# Sequence changes in a minibinder against a MarR family regulator

The target is a MarR family winged helix-turn-helix transcriptional regulator from Pseudomonadota. Its site is a mostly helical surface that mixes nonpolar and charged side chains.

Target sequence: MLSVTRECALLPAMKNDDLFKLICLTRPLLQEIELAVQENLIGTGLTVGMRAVLQILFLHGPMTVPSLARQLEIQRQYVQELVNRNCEEGYTARESNPAHKRSFLIALTPKGKALIGQVLDSEFANIETFSHDISHEDVLVALRVSNQILEGFRILNRRDD

Starting binder: MKALIIRLAQEAGANEEDAEEFGQIIYDHLIRKGYDENDVEEFEKRGAEYVEAFAFYYPQDFQ

Modelled complex:
């Protein structure tokens, strides 16, 4: 008869092992996503940075450069450069900011909206080649668990002053 | 052609170790996608595009 102590030790280790495997998947998953995003941009004239700005504007509507920088978690100067490149190509334009007279909203032009829409549609079509077997219920569980893990690391990374 | 992509990553600001890692990842991807490394001009162009993408994603690794 196997010892009770051995069986008890295996149960917590199996749960922690699977949680560890899930956390460790994030790096290879992110790398494959990054490669796929760049591959999908070939021939469009967009860099991944230009795409990132257009996607945020597509999802959230017009916003300021500081808000874009917060969403993208990159420096304002770099976001300004990406906005300038998108504006030069006619994908974005500046709009008046009714909430704050000294700042401008960056917004998609019709040309920019059409392009990022096509890029995103192509990305979703690529995902559909493998996503049909993933149930909606499992996606909702994965979202909840992923958010719990993300919050856990954010708390761990905070300095408790 | 891997050496070419490694050099592109170094020119973009990656140190030797990071450039070898990024170069290997990009090279393996280009081969898997079916890009012909004997078409030097096209392969270099694709390599440079992927190096720029990685410089955006990992700015701490590119000076």
């Amino acid at each position: 008869m196997l010892s009770v102590t051995r069986e008890c030790a295996l149960l917590p280790a199996m749960k922690n092992d699977d949680l560890f495997k899930l956390i460790c998947l994030t790096r290879p998953l992110l790398q494959e996503i990054e490669l796929a995003v760049q591959e999908n941009l070939i021939g469009t004239g967009l860099t991944v940075g230009m795409r990132a700005v257009l996607q945020i504007l597509f999802l959230h509507g017009p916003m300021t450069v500081p808000s874009l920088a917060r969403q993208l978690e990159i420096q304002r100067q770099y976001v300004q450069e990406l906005v300038n490149r998108n504006c030069e190509e006619g994908y974005t334009a500046r709009e008046s900011n009714p909430a704050h007279k000294r700042s401008f909203l960056i917004a998609l032009t019709p040309k920019g909206k059409a392009l990022i829409g096509q890029v995103l549609d192509s990305e979703f079509a690529n995902i559909e080649t493998f996503s049909h077997d993933i149930s909606h219920e499992d996606v909702l569980v994965a979202l909840r668990v992923s958010n719990q893990i993300l919050e856990g690391f954010r708390i761990l990374n905070r300095r408790d002053d | 052609m891997k050496a070419l992509i490694i050099r592109l990553a170094q020119e973009a600001g990656a140190n030797e170790e990071d450039a070898e890692e990024f170069g290997q990842i990009i090279y393996d991807h280009l081969i898997r996608k079916g890009y012909d490394e004997n078409d030097v001009e096209e392969f270099e162009k694709r390599g440079a595009e992927y190096v720029e993408a990685f410089a955006f994603y990992y700015p701490q690794d590119f000076q």

The 63-residue binder meets the site mainly through helices 2 and 3. All structures and effects on binding are inferred from computational prediction, not measured. Each round modifies the template, the best design so far, and its changes carry forward only where stated. Residues belong to the binder unless marked as the target's.

## Round 1: Lys33His, Arg46Ile

For the Lys33His/Arg46Ile variant, we expect weaker binding than the template's. His33 in helix 2 still lies against target Glu39, and Ile46 in helix 3 against target Ile42. The contacts leave the decline unexplained, though losing positive charge near an acidic surface may contribute.

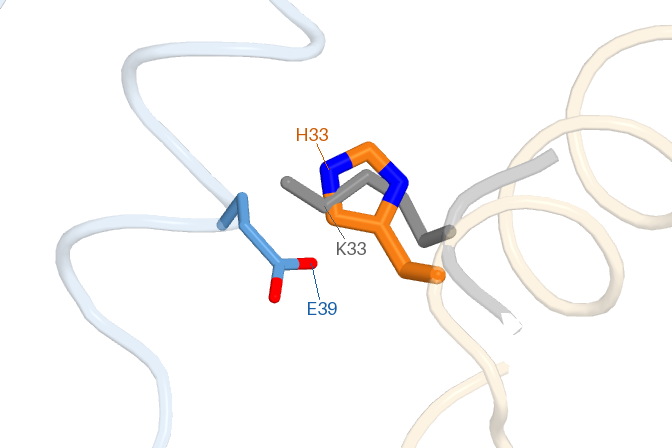
Lys33His beside target Glu39, with the old side chain gray, the new one orange and target residues blue. Only one of the repeated predictions is pictured each time, with dashes for its possible hydrogen bonds; the discussion ignores those that don't recur across predictions.

## Round 2: His29Asn, Tyr50Asn, Glu52Ser, Phe56Leu

Under these four changes, predicted binding is far worse. The variant has no reliable placement. In the template, His29 and Tyr50 hydrogen-bond to target Glu39, Glu52 pairs with target Arg85, and Phe56 rests on target Val48, Gly49, Ala52 and Tyr78. Shrinking them all probably removes too much interface.

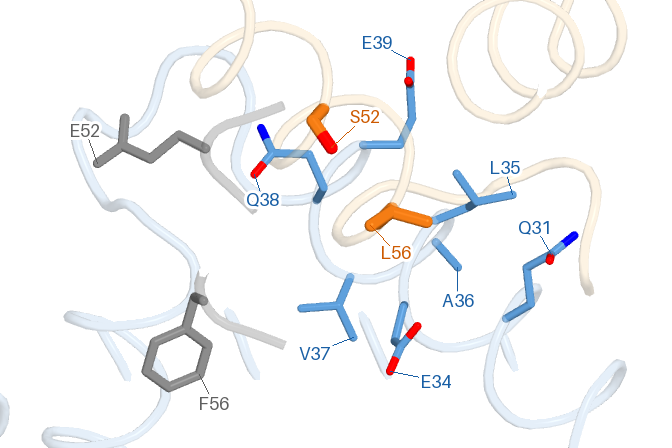
Phe56Leu and Glu52Ser overlaid on the template's pose, with target Glu34, Leu35 and Gln38.

## Round 3: Tyr50Phe

The computed effect of Tyr50Phe on binding, judged against the template, is an improvement. This helix 3 ring keeps its contacts with target Leu35, Gln38 and Glu39 but gives up its hydrogen bonds to the last. The hydroxyl may not repay the cost of shedding water there. This variant becomes the template.

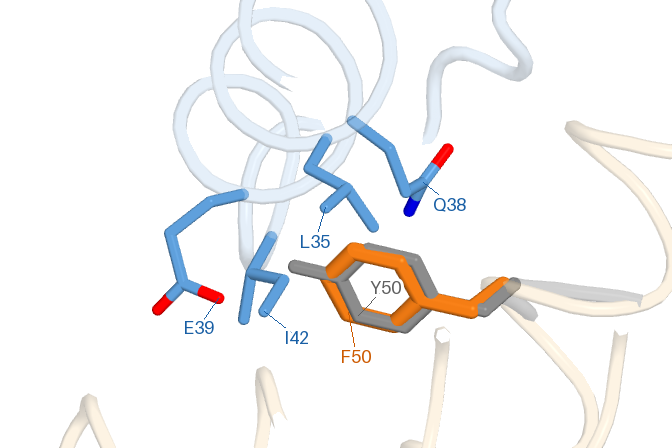
Tyr50Phe among target Leu35, Gln38, Glu39 and Ile42.

## Round 4: Glu49Gln, Tyr57Arg

With Glu49Gln and Tyr57Arg, the binder's predicted affinity falls. Position 49 in helix 3 stays at the fringe of the interface. Arg57, in the same helix, forms a salt bridge with target Glu34 but leaves target Val48, while neighboring Tyr58 loses its hydrogen bond to that glutamate. The two side chains may compete for one partner.

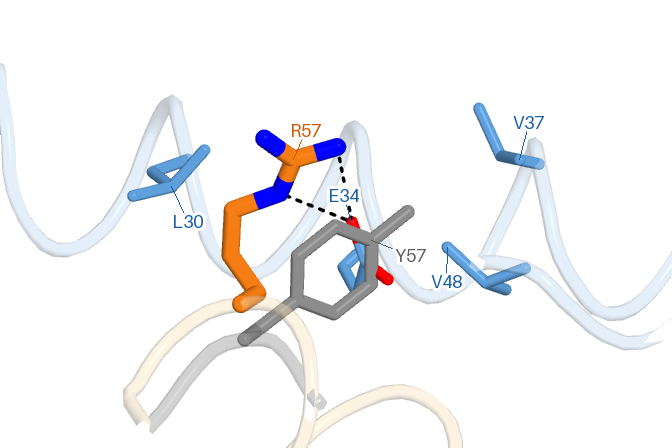
Tyr57Arg with target Leu30, Glu34, Val37 and Val48.

## Round 5: Arg32Lys, Tyr35Asn, Ala53Lys, Phe56Met

This fourfold variant is predicted to be a much weaker binder than the template. Its position on the target is uncertain. In the template, Arg32 pairs with target Glu32, and loop residue Tyr35 hydrogen-bonds to target Glu39. Lysine may be too large for Ala53's place against target Gln38 and Val48, and methionine lacks Phe56's flat face, but no single cause is isolated.

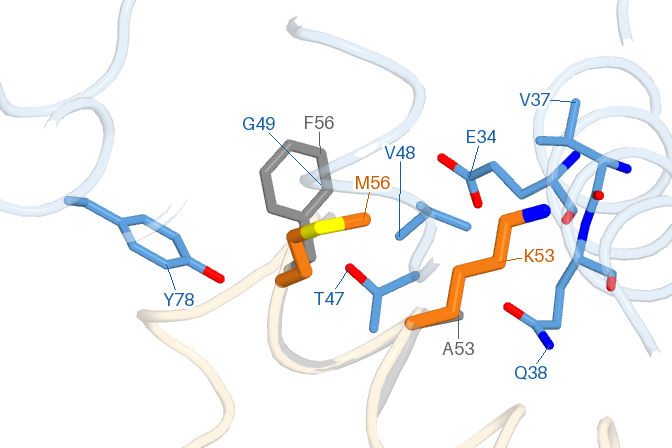
Phe56Met and Ala53Lys overlaid on the template's pose, with target Gln38, Val48 and Tyr78.

## Round 6: Glu21Trp, Tyr35Lys, Ala53Asp, Tyr57Lys

For this variant, we expect binding far weaker than the template's. No dependable complex emerges. Glu21 in helix 2 had only grazed target Arg27, but the other changes remove interface rings and put a charge beside nonpolar target Val48, a plausible combined burden.

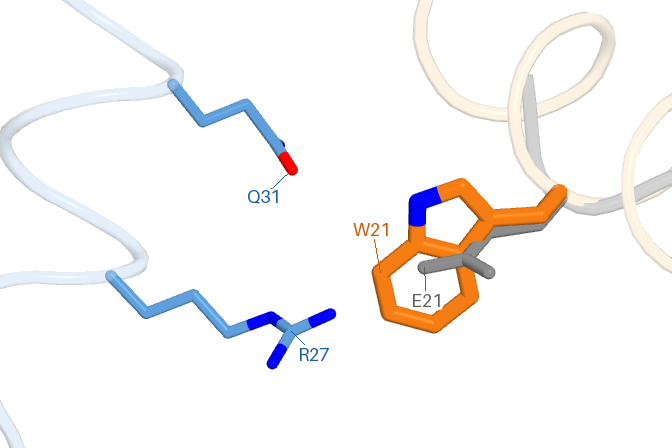
Glu21Trp overlaid on the template's pose, with target Arg27 and Gln31.

## Round 7: Glu49Met, Glu52Asp

Under Glu49Met and Glu52Asp, modelled binding is much worse. Met49 remains peripheral, and the shorter Asp52 in helix 3 loses the salt bridge to target Arg85. Arg32's bridge to target Glu32 and Tyr58's hydrogen bond to target Glu34 also disappear, so the cost cannot be assigned to one contact.

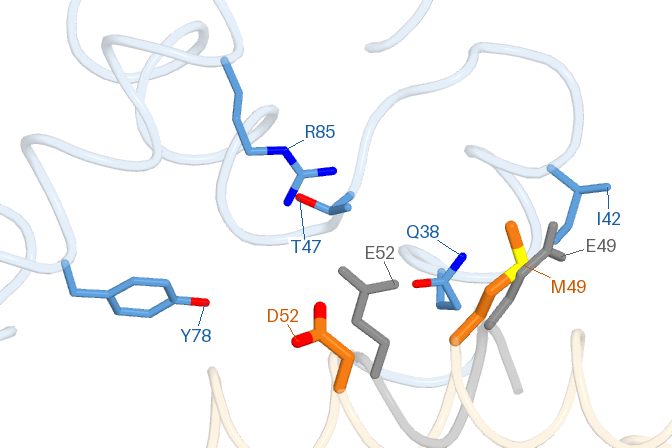
Glu52Asp and Glu49Met with target Gln38, Ile42, Thr47 and Arg85.

## Round 8: Tyr57Lys, Gln60Gly

The predicted effect of Tyr57Lys with Gln60Gly is a large reduction in binding. Lys57 touches target Glu34 without forming a salt bridge and gives up target Val48, while Tyr58 detaches from the glutamate. Loop position 60 has no lasting target contact either way, though glycine could loosen the tail.

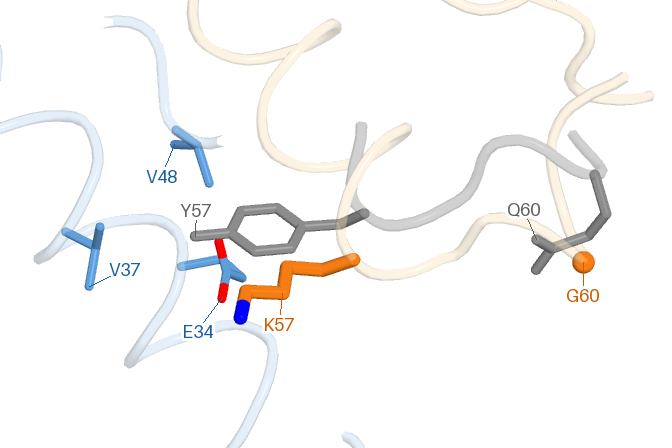
Tyr57Lys and Gln60Gly with target Glu34, Val37 and Val48.

## Round 9: Tyr57Arg

With Tyr57Arg alone, computed affinity drops. As in round 4, arginine pairs with target Glu34, Tyr58 loses its hold there, and the contact with target Val48 goes. In this background, the new salt bridge apparently does not cover those losses.

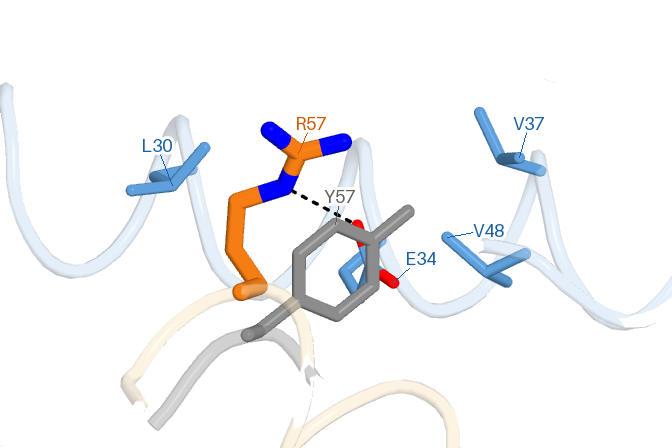
Tyr57Arg near target Leu30, Glu34 and Val48.

## Round 10: Ile5Val, Ile25Thr, Tyr57Arg, Tyr58Phe

As a variant of the template, this combination is a stronger predicted binder. Arg57 again pairs with target Glu34, but loop residue 58, now without a hydroxyl, settles against target Leu30 and Gln31. Thr25 in helix 2 trades nonpolar contact with target Leu35 for a hydrogen bond to target Gln31. Asp18 and Phe22 engage target Arg27, while Val5 in helix 1 stays outside the interface.

Phe58 may relieve the competition for the glutamate, although the changes are not separated. All four enter the template.

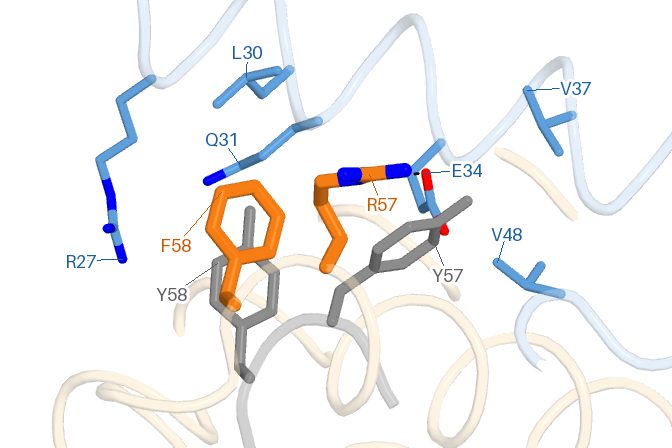
Tyr57Arg and Tyr58Phe with target Arg27, Leu30, Gln31 and Glu34.

## Round 11: Asp18Glu, Glu49Arg

For the Asp18Glu/Glu49Arg variant, we expect weaker binding than the template's. Glu18 in helix 2 preserves the salt bridge to target Arg27, and Arg49 adds a hydrogen bond to the backbone of target Leu46. These contacts do not account for the decline.

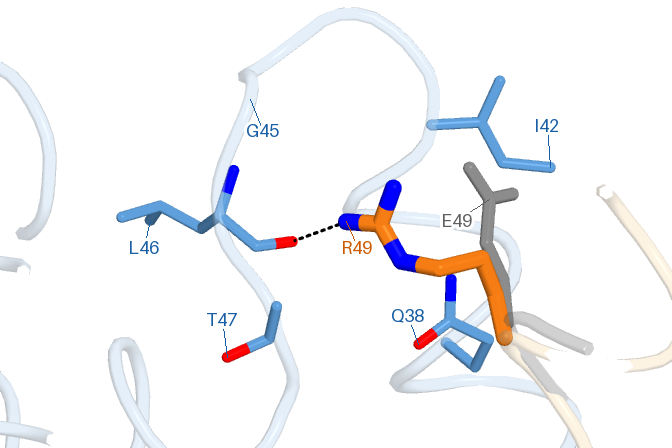
Glu49Arg with target Gln38, Ile42 and Leu46.

## Round 12: Phe54Ser

Under Phe54Ser, predicted binding is far worse. The helix 3 ring had covered target Gln31, Glu34 and Leu35, whereas serine makes no stable contact. The binder shifts, and Asp18 and Phe22 lose target Arg27. This single change suggests that Phe54 anchors the whole arrangement.

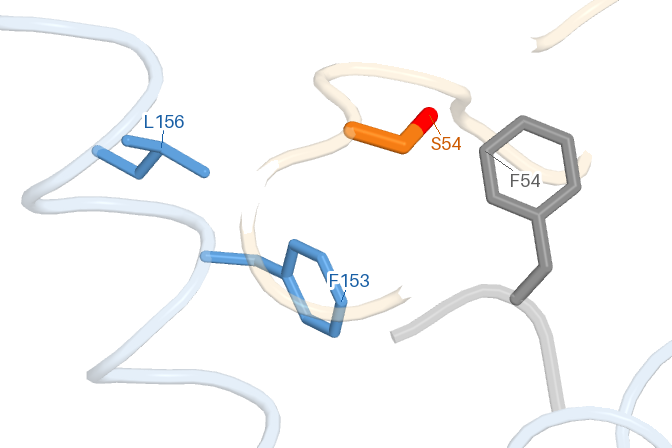
Phe54Ser, with the old binder overlaid on the new pose, near target Phe153 and Leu156.

## Round 13: Asp18Trp, Glu52Ser, Arg57His, Asp61Trp

The modelled effect of these four changes is a steep reduction in binding. Salt bridges vanish from Asp18 and loop residue Asp61 to target Arg27, from Glu52 to target Arg85, and from Arg57 to target Glu34. Trp18 still leans on target Arg27 and His57 hydrogen-bonds to target Glu34, but these seem poor substitutes for paired charges.

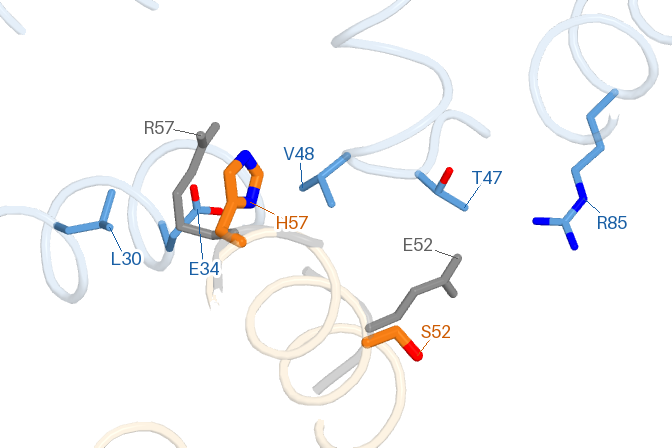
Arg57His and Glu52Ser with target Glu34, Thr47, Val48 and Arg85.

## Round 14: Glu21Trp, Ala53Ser

With Glu21Trp and Ala53Ser, expected affinity falls. Trp21 lies against target Gln31, forfeiting a hydrogen bond there and a salt bridge to target Arg27, which Asp18 and Phe22 also release. Ser53 gains a hydrogen bond to target Glu34, but Arg57 now sits near the like charge of target Arg51. The losses probably outweigh the new bond.

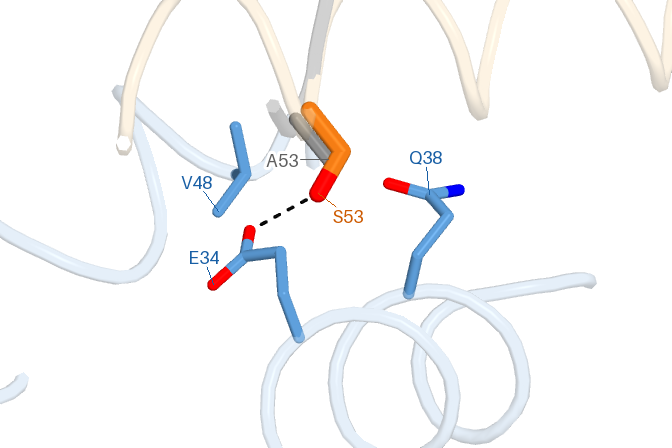
Ala53Ser with target Glu34, Gln38 and Val48.

## Round 15: Arg32Leu, Glu49Lys

The Arg32Leu/Glu49Lys variant is predicted to be a weaker binder than the template. Position 32 in helix 2 has no persistent target contact before or after, and Lys49 only brushes target Gln38. Phe50 loses touch with target Ile42, a possible but incomplete explanation.

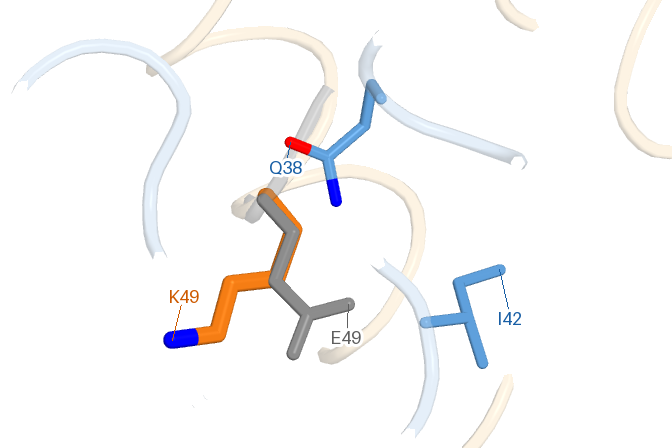
Glu49Lys near target Gln38 and Ile42.

## Round 16: Phe50Leu, Phe54Tyr

For the Phe50Leu/Phe54Tyr variant, we expect much weaker binding than the template's. Leu50 keeps target Leu35 and Gln38 but no longer reaches target Glu39 or Ile42. Tyr54 adds a hydrogen bond to the backbone of target Gln31, yet the binder moves and Asp18 and Phe22 leave target Arg27. Either change could disturb a close fit.

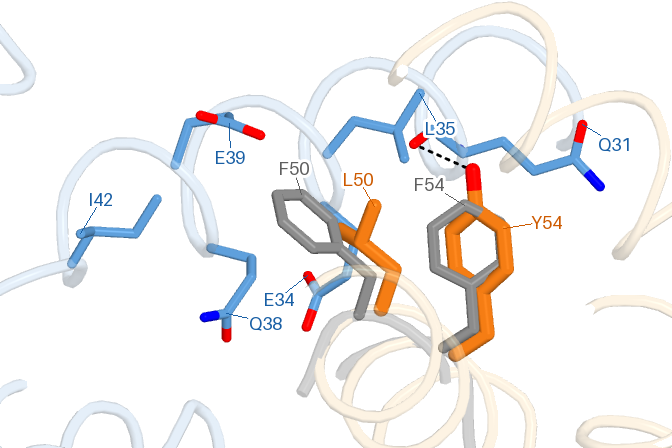
Phe50Leu and Phe54Tyr with target Gln31, Leu35, Glu39 and Ile42.

## Round 17: Asn15Ser, Glu49Gln

Under Asn15Ser and Glu49Gln, computed binding is better. Loop position 15 stays off the interface, and Gln49 skims target Gln38 and Ile42 as glutamate did. The contacts offer no explanation, though removing a negative charge near an acidic helix might help. Both changes join the template.

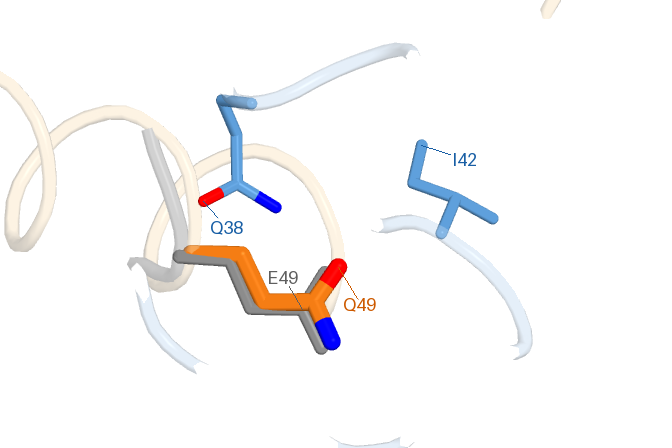
Glu49Gln beside target Gln38 and Ile42.

## Round 18: Thr25Ile, Arg57Phe

The predicted effect of Thr25Ile with Arg57Phe is a large reduction in binding. Ile25 touches target Leu35, and Phe57 spreads over target Leu30, Glu34 and Val48. However, the hydrogen bond to target Gln31 and the salt bridge to target Glu34 are gone. With Phe58 present, the glutamate may be covered without an adequate polar partner.

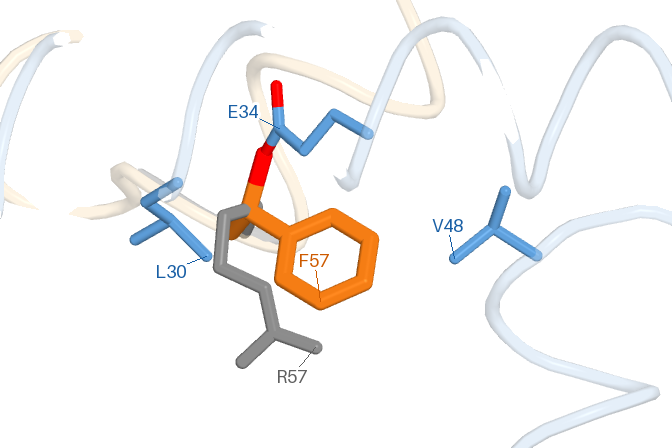
Arg57Phe with target Leu30, Glu34 and Val48.

## Round 19: Lys33Ala, Glu52Asp

With Lys33Ala and Glu52Asp, predicted affinity stays about where it was. Ala33 scarcely reaches target Glu39, and Asp52 loses the bridge to target Arg85. Both contacts appear dispensable here, so round 7's decline may reflect Met49 or the earlier background. The template is retained.

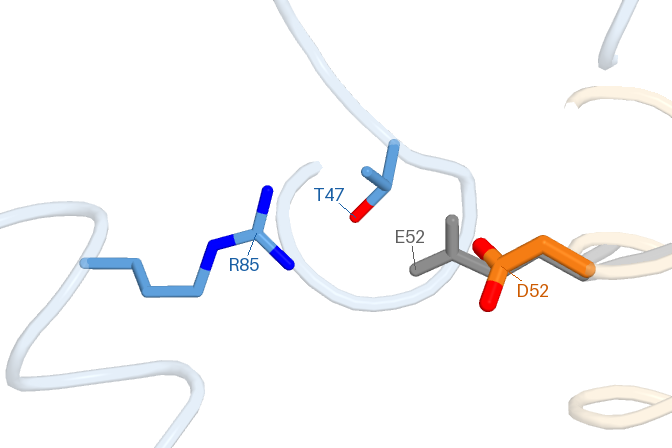
Glu52Asp with target Thr47 and Arg85.

## The resulting design

The best design is that of round 17, carrying Ile5Val, Asn15Ser, Ile25Thr, Glu49Gln, Tyr50Phe, Tyr57Arg and Tyr58Phe. Its interface is modelled with confidence, and its predicted binding is far better than the starting binder's.

Final binder: MKALVIRLAQEAGASEEDAEEFGQTIYDHLIRKGYDENDVEEFEKRGAQFVEAFAFRFPQDFQ

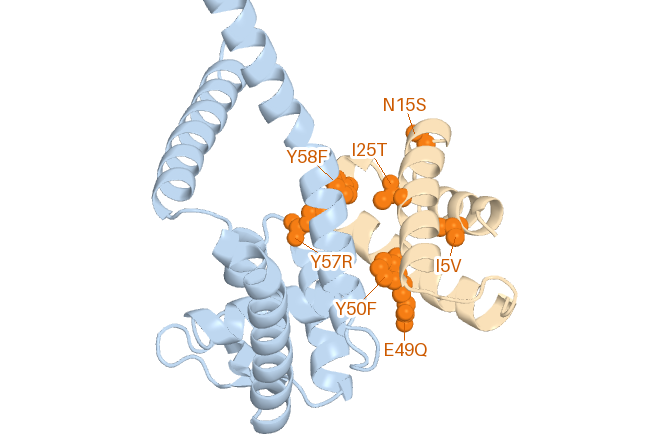
The final complex, with the target pale blue, the binder pale orange and side chains that differ from the start as orange spheres.

## What the target asks of a binder

The predictions favor phenylalanines at 50 and 54, flanking target Leu35; these positions have the clearest evidence from single changes. Small Ala53 and aromatic Phe56 cover target Val48, and His29 and Tyr35 hydrogen-bond to target Glu39, although these were only varied in combination.

Around this core, the models favor matched polar partners: acids at 18, 21 and 61 for target Arg27, Thr25 for target Gln31, and Arg57 for target Glu34. That arginine is unfavorable alone and succeeds only in a set that includes Thr25 and Phe58. At the edge, positions 33 and 52 appear tolerant, and glutamine at 49 accompanies a gain where methionine, arginine and lysine accompany losses.

The predictions argue against shrinking the central rings, placing charges at 53, and replacing paired charges with bulky aromatics. An added hydrogen bond or salt bridge is no guarantee of better predicted binding, especially when it displaces neighboring contacts.